# Reading a nanobody interface one mutation at a time

The target is an acetyltransferase from an unclassified *Geomicrobium*, and the binder is a nanobody.

Target sequence: MEEHQARIIAHHTDVLSVVTSLQRLDEHEWRTPVKLGGWTVAEVIAHFIPWDDFVLQKRLPYLFSQHLLPKGPEREGINSRAAERGRCIAQRDIIADFTNIRTNLLQSIQYIHETDWNRPIFIGDTELTVSAYFIGLAEHDRHHLEEIRAVVKLPNR

Starting nanobody: QVQLVESGGGLVQAGGSLRLSCAASGIESDDVFLAWYRQDPGKQRALVARITYFGFTKYDDSVKGRFTISRDNAKNTVHLQMNSLKPEDTAVYYCNALSLGPFESYWGQGTQVTVSS

Predicted starting complex, target first:
Amino acid sequence: MEEHQARIIAHHTDVLSVVTSLQRLDEHEWRTPVKLGGWTVAEVIAHFIPWDDFVLQKRLPYLFSQHLLPKGPEREGINSRAAERGRCIAQRDIIADFTNIRTNLLQSIQYIHETDWNRPIFIGDTELTVSAYFIGLAEHDRHHLEEIRAVVKLPNR
Amino acid sequence: QVQLVESGGGLVQAGGSLRLSCAASGIESDDVFLAWYRQDPGKQRALVARITYFGFTKYDDSVKGRFTISRDNAKNTVHLQMNSLKPEDTAVYYCNALSLGPFESYWGQGTQVTVSS
């Protein structure tokens, strides 16, 4: 298994474990802003769902197509709708939706052939390797989870 | 609106040093790779160095050991420390931010680096 592939698989396995553990939060903790004037824990978790879904549905099937990878949806609109869903939908249901989509994403990542992890992908004028792309997505997860850990108590992982 | 503002370019003698800086605004620091590219006349922009949010770097082979890229995530700034400069390092240097979610690439206006022999 390619070194970056193994690290990315381990990352998503850990994220699934951490987000599942958020079921233990009470309503006050679940609704705690992760920073002043910012999203709550609920809103942070909720915003992962449509982005994971976009990667799963619109990027992964086309990683090695002859066409450029699609640009994502407009950031502020997708995030605003996701945050609203995080405010309106029960904690259990947000965590279940996250878990379902992220599990499917992890399964799809596991099907990327070992030799393809060093392959270039092109989005606009920018070239990245497959590994660099997924490292960047993992770093985004890590940053948000560190913000959550700063305001609520979670098991170390 | 995303804005990248470069500074630190100029004229320097061979063997000298410059530090390029770029401040990014209108974009979250955890969602972007930051980079420096160079452009020679009549050529496409070429990657010089890139840095991820948590500090993984990639360098062009011609600058390894001489240039160091770094970023300050709190200020959303990226720097290129350019040591042991050579005349062939003369180019316009561009700051770049790549937003991984939307896959949007943003560019600064460029800063001239001129290395005299």

Both the structures and the effects on binding described here are computed, the latter from an interface score, and no experiment stands behind them. Residues are numbered sequentially along each chain, not by an antibody scheme.

## CDR2 and the helix around E139

The first variant carries Y53H, in the nanobody's CDR2. It is predicted to be harmful, so the starting design remains the incumbent. Y53 makes a backbone hydrogen bond to the target's E139, while its side chain hydrogen-bonds to H143 and rests against it. H53 keeps only the backbone bond. The smaller ring probably gives up too much contact with H143. The salt bridge between the binder's E104 and the target's K71 also disappears.

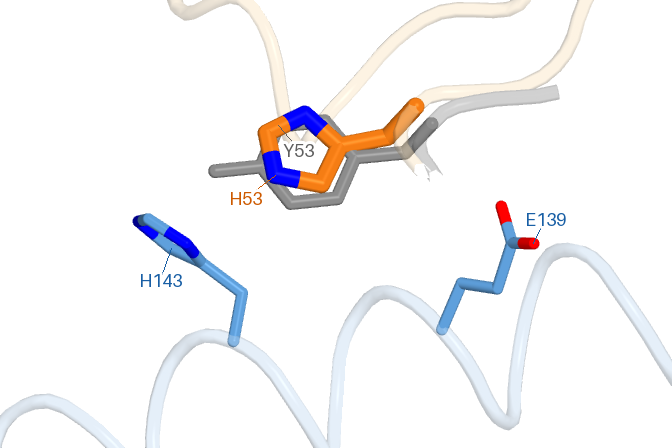
Y53H in close-up, with the old side chain gray, the new one orange, and target residues E139 and H143 blue. Here and below, any dashes link polar atoms that lie close in one sampled model; the text follows the consensus of the predictions, so the two can differ.

The next variant pairs F54W, beside Y53 in CDR2, with G101E in CDR3. Predicted affinity is much lower, and the incumbent stays. F54 lies against target residues E139, R142 and H143 and makes a backbone hydrogen bond to E139. W54 still touches E139 and R142, but loses H143 and the backbone bond. At the other site, G101's backbone bond to R59 gives way to one with R75, and E101 gains contact with W51. Losing the bond at position 54 may contribute, but the pair cannot be separated.

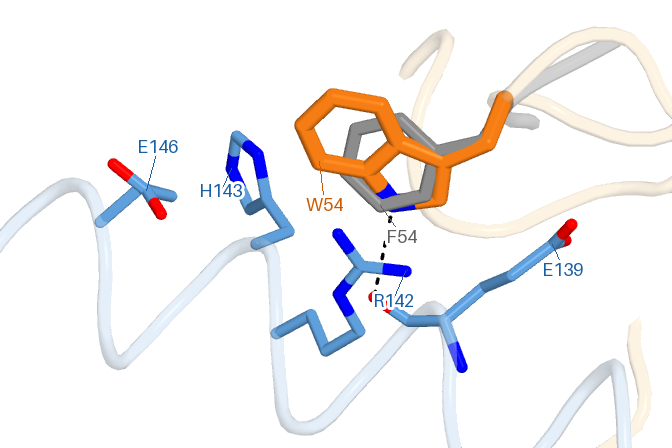
The F54W part of the variant, shown with target residues E139, R142, H143 and E146.

T52K + Y53Q changes two neighbors in CDR2. The pair is predicted to be strongly damaging and is not carried forward. T52 hydrogen-bonds to the target's E139 through its side chain. K52 reaches the backbone of G136 instead, while lying against G136 and E139. Q53 keeps only slight contact with E139 and H143, and Y53's hydrogen bonds are gone. Glutamine is polar but has no aromatic ring, so it is probably a poor stand-in for tyrosine here. How much harm comes from T52K is unknown.

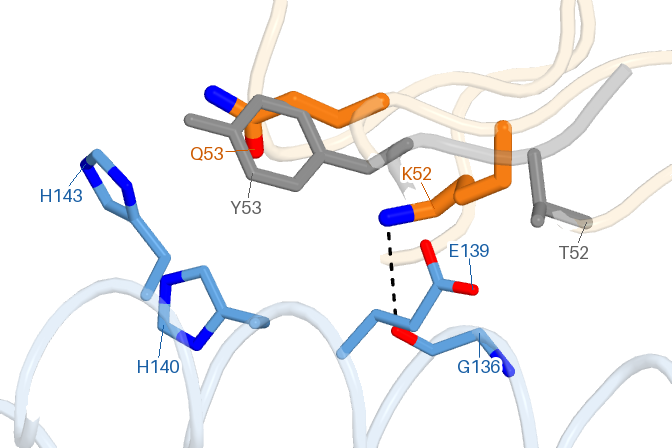
T52K and Y53Q beside target residues G136, E139, H140 and H143.

## CDR3 beside R75, and CDR2 again

S99D alters a CDR3 residue facing the target's R75. Predicted affinity is higher, and this variant becomes the incumbent. S99 offers R75 a hydrogen bond, whereas D99 forms a salt bridge with it. Opposite charges plausibly explain the gain. Nearby, P102 loses its contacts with W51 and R75, while the binder's L98 and F103 pick up I123 and L69.

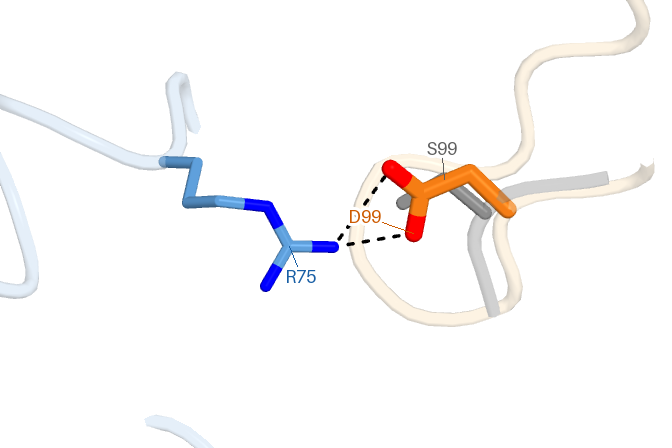
S99D next to the target's R75.

With D99 in place, F54N returns to the CDR2 tip. The mutation is predicted to be damaging, so the S99D design is retained. F54 now touches E146 as well as E139, R142 and H143, and still makes its backbone bond to E139. N54 touches only E139 and loses that bond. The smaller, polar side chain covers less of the helix, and the missing backbone bond may matter too.

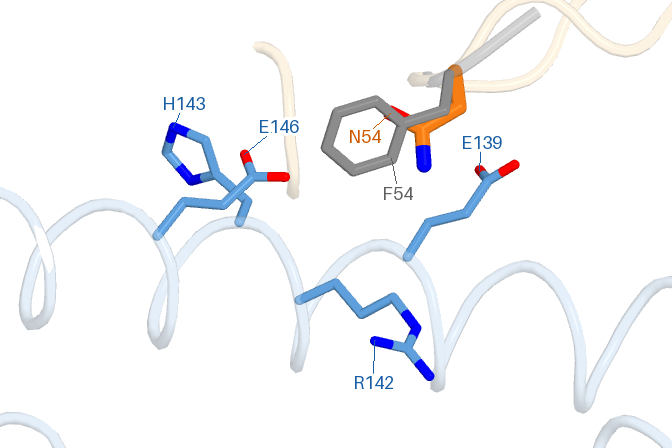
F54N with target residues E139, R142, H143 and E146.

P102K lies in CDR3, near the target's G72 and R75. Predicted affinity falls sharply, and the incumbent is unchanged. The backbone hydrogen bond between position 102 and G72 survives, but the lysine now sits against R75. Two positive charges side by side are a likely source of the penalty. The binder's D31 also loses its contact with H140.

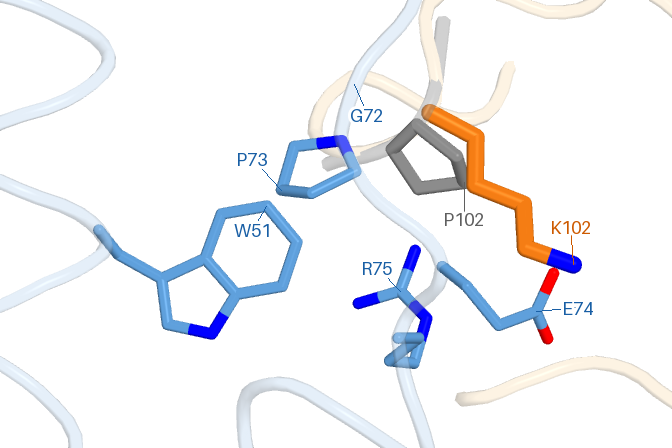
P102K near target residues W51, G72, P73, E74 and R75.

## Aromatic and greasy contacts

F33G + Y53F joins a CDR1 change to a CDR2 change. The combination is predicted to be severely harmful and is dropped. In the incumbent, F33 fits against the target's L128, A132 and G136, while Y53 engages E139 and H143. The model does not settle on a reliable placement for the variant, so its new contacts cannot be read. Glycine removes a whole hydrophobic side chain, which probably hurts. Y53F removes only a hydroxyl, but its separate effect is unknown.

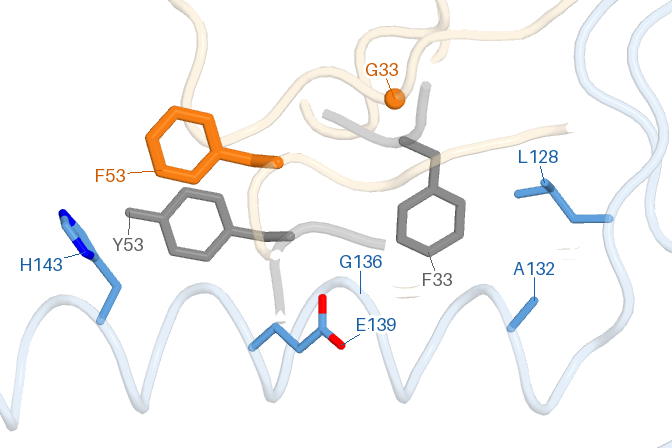
F33G and Y53F near target residues L128, A132, G136, E139 and H143.

L98P affects CDR3, where L98 meets I123, T126 and L128 on the target's strands. It is predicted to be very damaging, and the incumbent stands. P98 still reaches I123 and T126 but loses L128. The neighboring L100 and G101 also lose their backbone hydrogen bonds to R59. Proline is rigid, so it may disturb the loop as well as trimming the greasy contact.

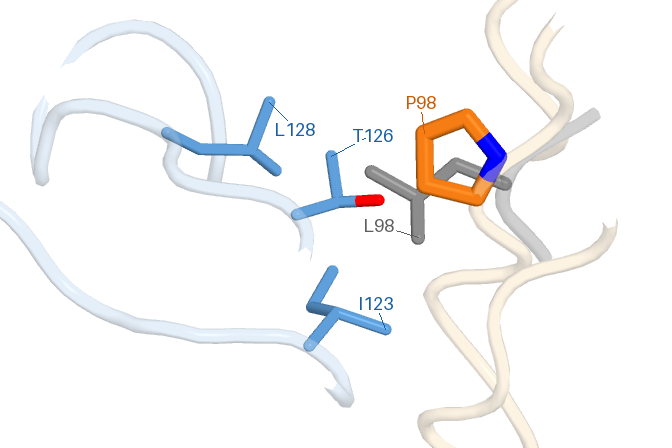
L98P with target residues I123, T126 and L128.

F54V + L98T shortens one side chain in CDR2 and makes another polar in CDR3. Predicted affinity is far lower, so neither mutation is kept. V54 touches only E139 and lacks the backbone bond that F54 makes there. T98 has little more than a glancing contact with T126, where L98 also covers I123 and L128. A polar threonine probably suits that hydrophobic patch poorly, although the two effects cannot be divided.

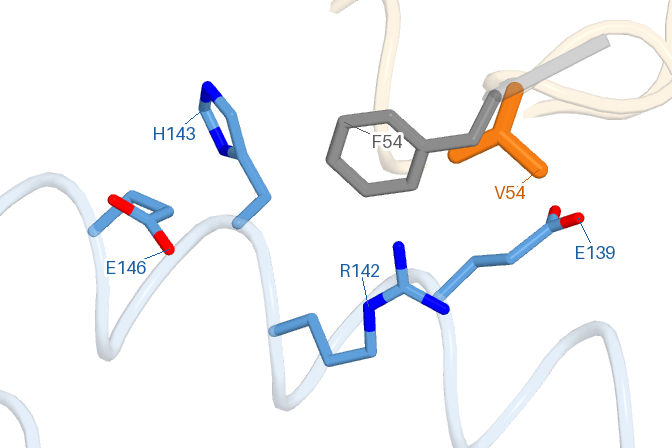
The F54V part of the variant, with target residues E139, R142, H143 and E146.

## CDR1 beside the histidines

D30Y + F54G changes CDR1 and the CDR2 tip together. The pair is predicted to be advantageous, and it becomes the new incumbent, on top of S99D. D30 touches only the target's H143, whereas Y30 spreads over H140, H143 and H144. G54 gives up the phenylalanine's side-chain contacts but keeps the backbone hydrogen bond to E139. The larger aromatic surface at position 30 is a reasonable explanation for the gain, though no variant tests either mutation alone.

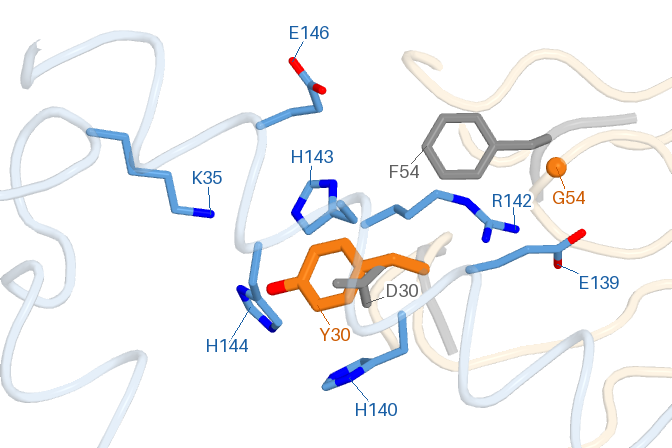
D30Y and F54G with target residues K35, E139, H140, R142, H143, H144 and E146.

D31G sits next door in CDR1. Predicted affinity is lower, and the incumbent holds. D31 forms a salt bridge with the target's R75 and lies against it. G31 has no side chain to do either, and only brushes H140. Losing a negative charge opposite R75 fits the drop, even with D99 still nearby.

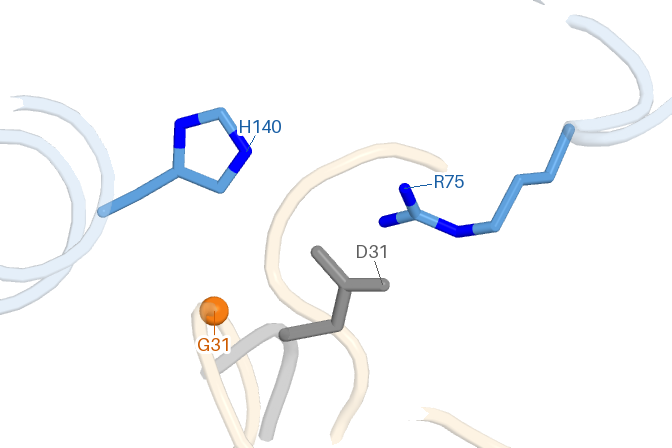
D31G with target residues R75 and H140.

## The CDR2 tip and the center of CDR3

G54L puts a hydrophobic side chain back at the CDR2 tip. It is predicted to be tolerated, with no clear change, and G54 remains in the incumbent. L54 keeps the backbone bond to E139 and adds side-chain contact with the same residue. Elsewhere, the salt bridge between the binder's R45 and the target's D125 is lost, which may offset any benefit.

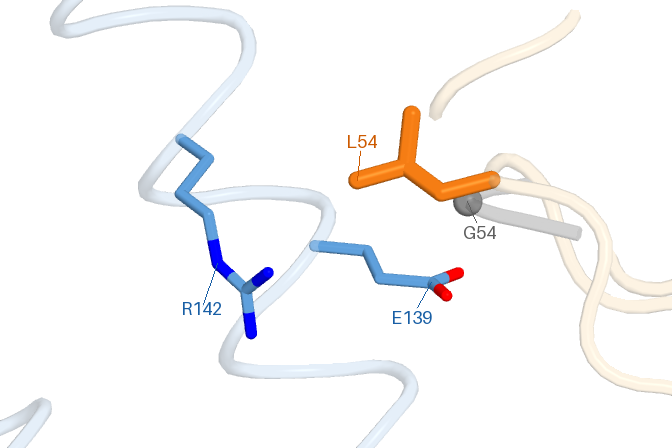
G54L with target residues E139 and R142.

L100V + G101L alters two adjacent CDR3 residues. Predicted affinity is about the same, so the incumbent is kept. Both original residues make backbone hydrogen bonds to the target's R59, and both bonds vanish. V100 only grazes G136 and L137, but L101 gains contact with W51 and H140. New hydrophobic contact may compensate for the lost bonds.

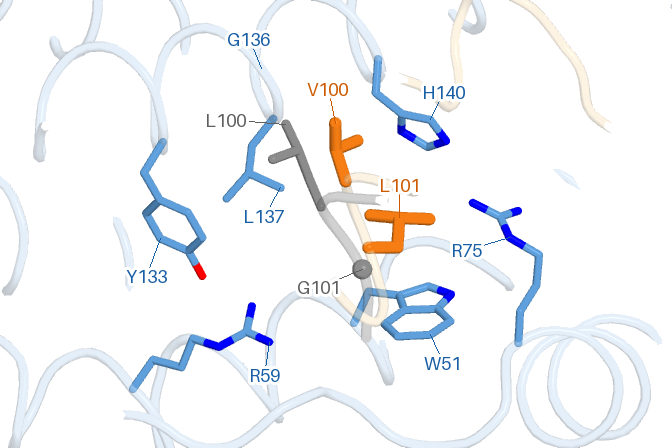
L100V and G101L with target residues W51, R59, R75, Y133, G136, L137 and H140.

Y30K + L98D places a charged residue in CDR1 and another in CDR3. The combination is predicted to be highly damaging and is not adopted. The incumbent's Y30 lies against H140, H143 and H144, and L98 against I123 and L128. The variant has no dependable modelled placement, so its contacts say little. An acidic side chain is an unlikely match for the greasy patch at L98, and lysine lacks tyrosine's aromatic ring, but the shares of blame are unknown.

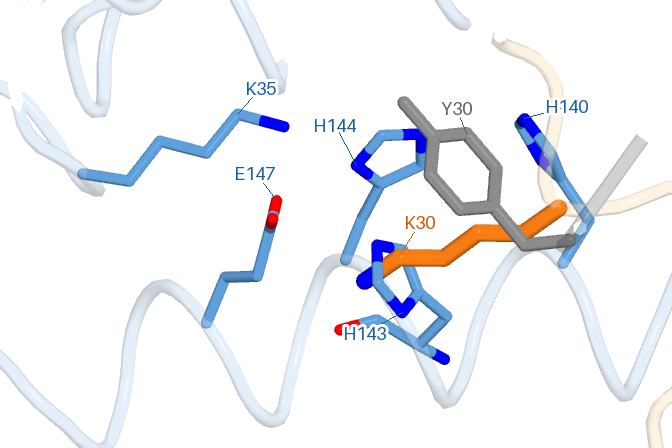
Y30K laid onto the earlier design's pose, with target residues K35, H140, H143, H144 and E147.

## Along the CDR2 loop

T52S + G54Y makes a small change beside a large one. Together they are predicted to be harmless, without a clear gain, and the incumbent remains. S52 preserves the hydrogen bond to the target's E139, as expected from its similar hydroxyl group. Y54 keeps the backbone bond to E139, touches E139 and R142, and hydrogen-bonds to E146. Losses elsewhere, including Y30's contact with H140 and the R45 salt bridge with D125, may cancel these additions.

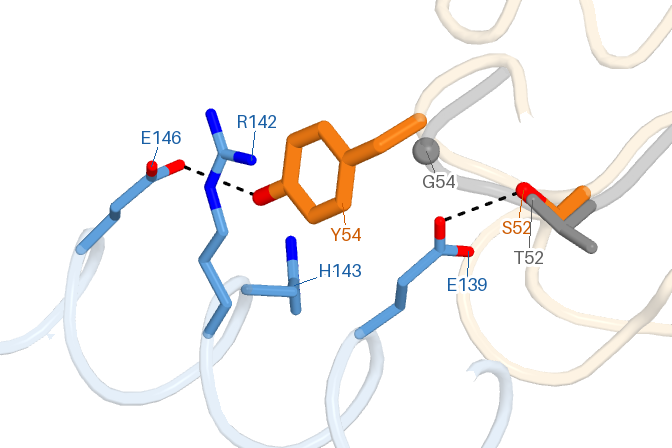
T52S and G54Y with target residues E139, R142, H143 and E146.

F56I sits further along CDR2, where F56 rests on the target's I135. The mutation is predicted to be tolerated, with affinity essentially unchanged, and F56 stays. I56 makes only light contact with I135 and E139. Both side chains are hydrophobic, which may be enough at this spot.

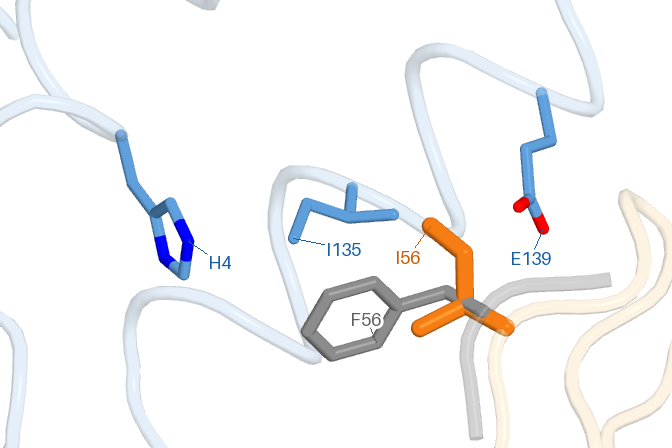
F56I with target residues H4, I135 and E139.

G55H falls between the two positions just discussed. Predicted affinity again shows no clear change, and the incumbent keeps G55. Glycine and histidine alike come only marginally near E139, so the added side chain appears to have little to act on.

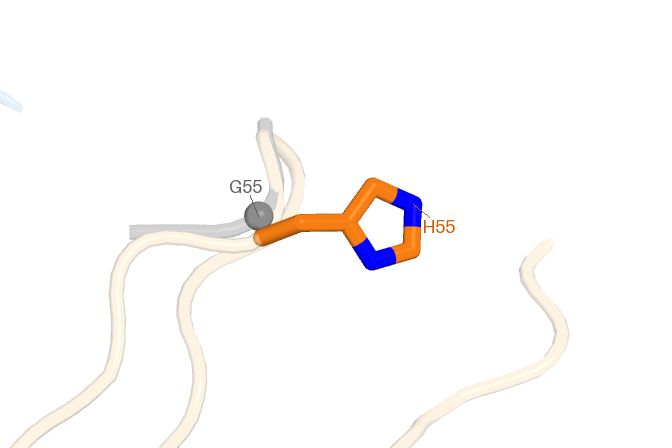
G55H, with no target residue close enough to be drawn.

Y53H + F56M combines two CDR2 mutations. The pair is predicted to be neutral, and the incumbent is unchanged. H53 keeps the backbone bond to E139 and the contact with H143, but loses Y53's side-chain hydrogen bond. M56 still covers I135, as a flexible hydrophobic residue can. Retained contact with H143 may explain why H53 fares better here than in the first variant, although the surrounding design also differs.

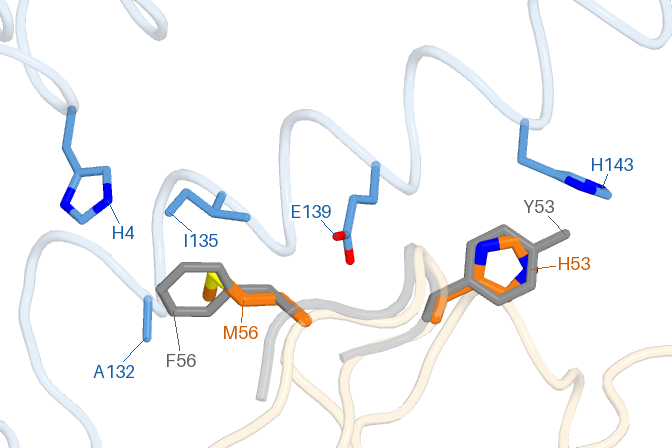
Y53H and F56M with target residues H4, A132, I135, E139 and H143.

## What this target wants from a binder

The overall best design is the incumbent carrying S99D + D30Y + F54G, with a much higher predicted affinity than the starting nanobody.

Best nanobody: QVQLVESGGGLVQAGGSLRLSCAASGIESYDVFLAWYRQDPGKQRALVARITYGGFTKYDDSVKGRFTISRDNAKNTVHLQMNSLKPEDTAVYYCNALDLGPFESYWGQGTQVTVSS

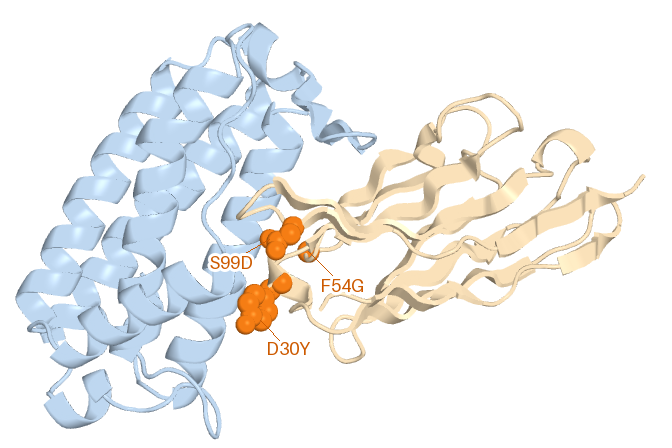
The whole complex, with the target pale blue, the binder pale orange, and the side chains that differ from the start shown as orange spheres.

The predictions favor negative charge facing the target's R75. D31 and D99 both supply it: removing the first hurts, and introducing the second helps. Lysine at position 102, close to the same arginine, is best avoided.

They also favor a hydrophobic side chain at position 98, against I123 and L128. Proline fails there alone, while threonine and aspartate appear only in poor combinations. F33 probably plays a similar role against L128, A132 and G136, but its only test came with a second mutation.

Beside H140, H143 and H144, a tyrosine at position 30 looks favorable, though its benefit is never separated from that of F54G. Y53 is the safer choice near E139 and H143. Histidine is harmful in one background and tolerated, alongside F56M, in another. At position 52, a small hydroxyl side chain that can bond to E139 seems suitable, and lysine is suspect.

Position 54 teaches a subtler lesson. Glycine, leucine and tyrosine all keep the backbone hydrogen bond to E139 and occur in designs that hold up. Tryptophan, asparagine and valine lose it and occur in designs that do worse. That bond may therefore matter more than side-chain size, though several of these changes came with partners.

Other places are more forgiving. Position 55 accepts histidine, position 56 accepts other hydrophobic residues, and L100V + G101L is tolerated as a pair. Effort is better spent on the charges facing R75, the greasy patch under L98 and the aromatic contacts along the histidine-bearing helix.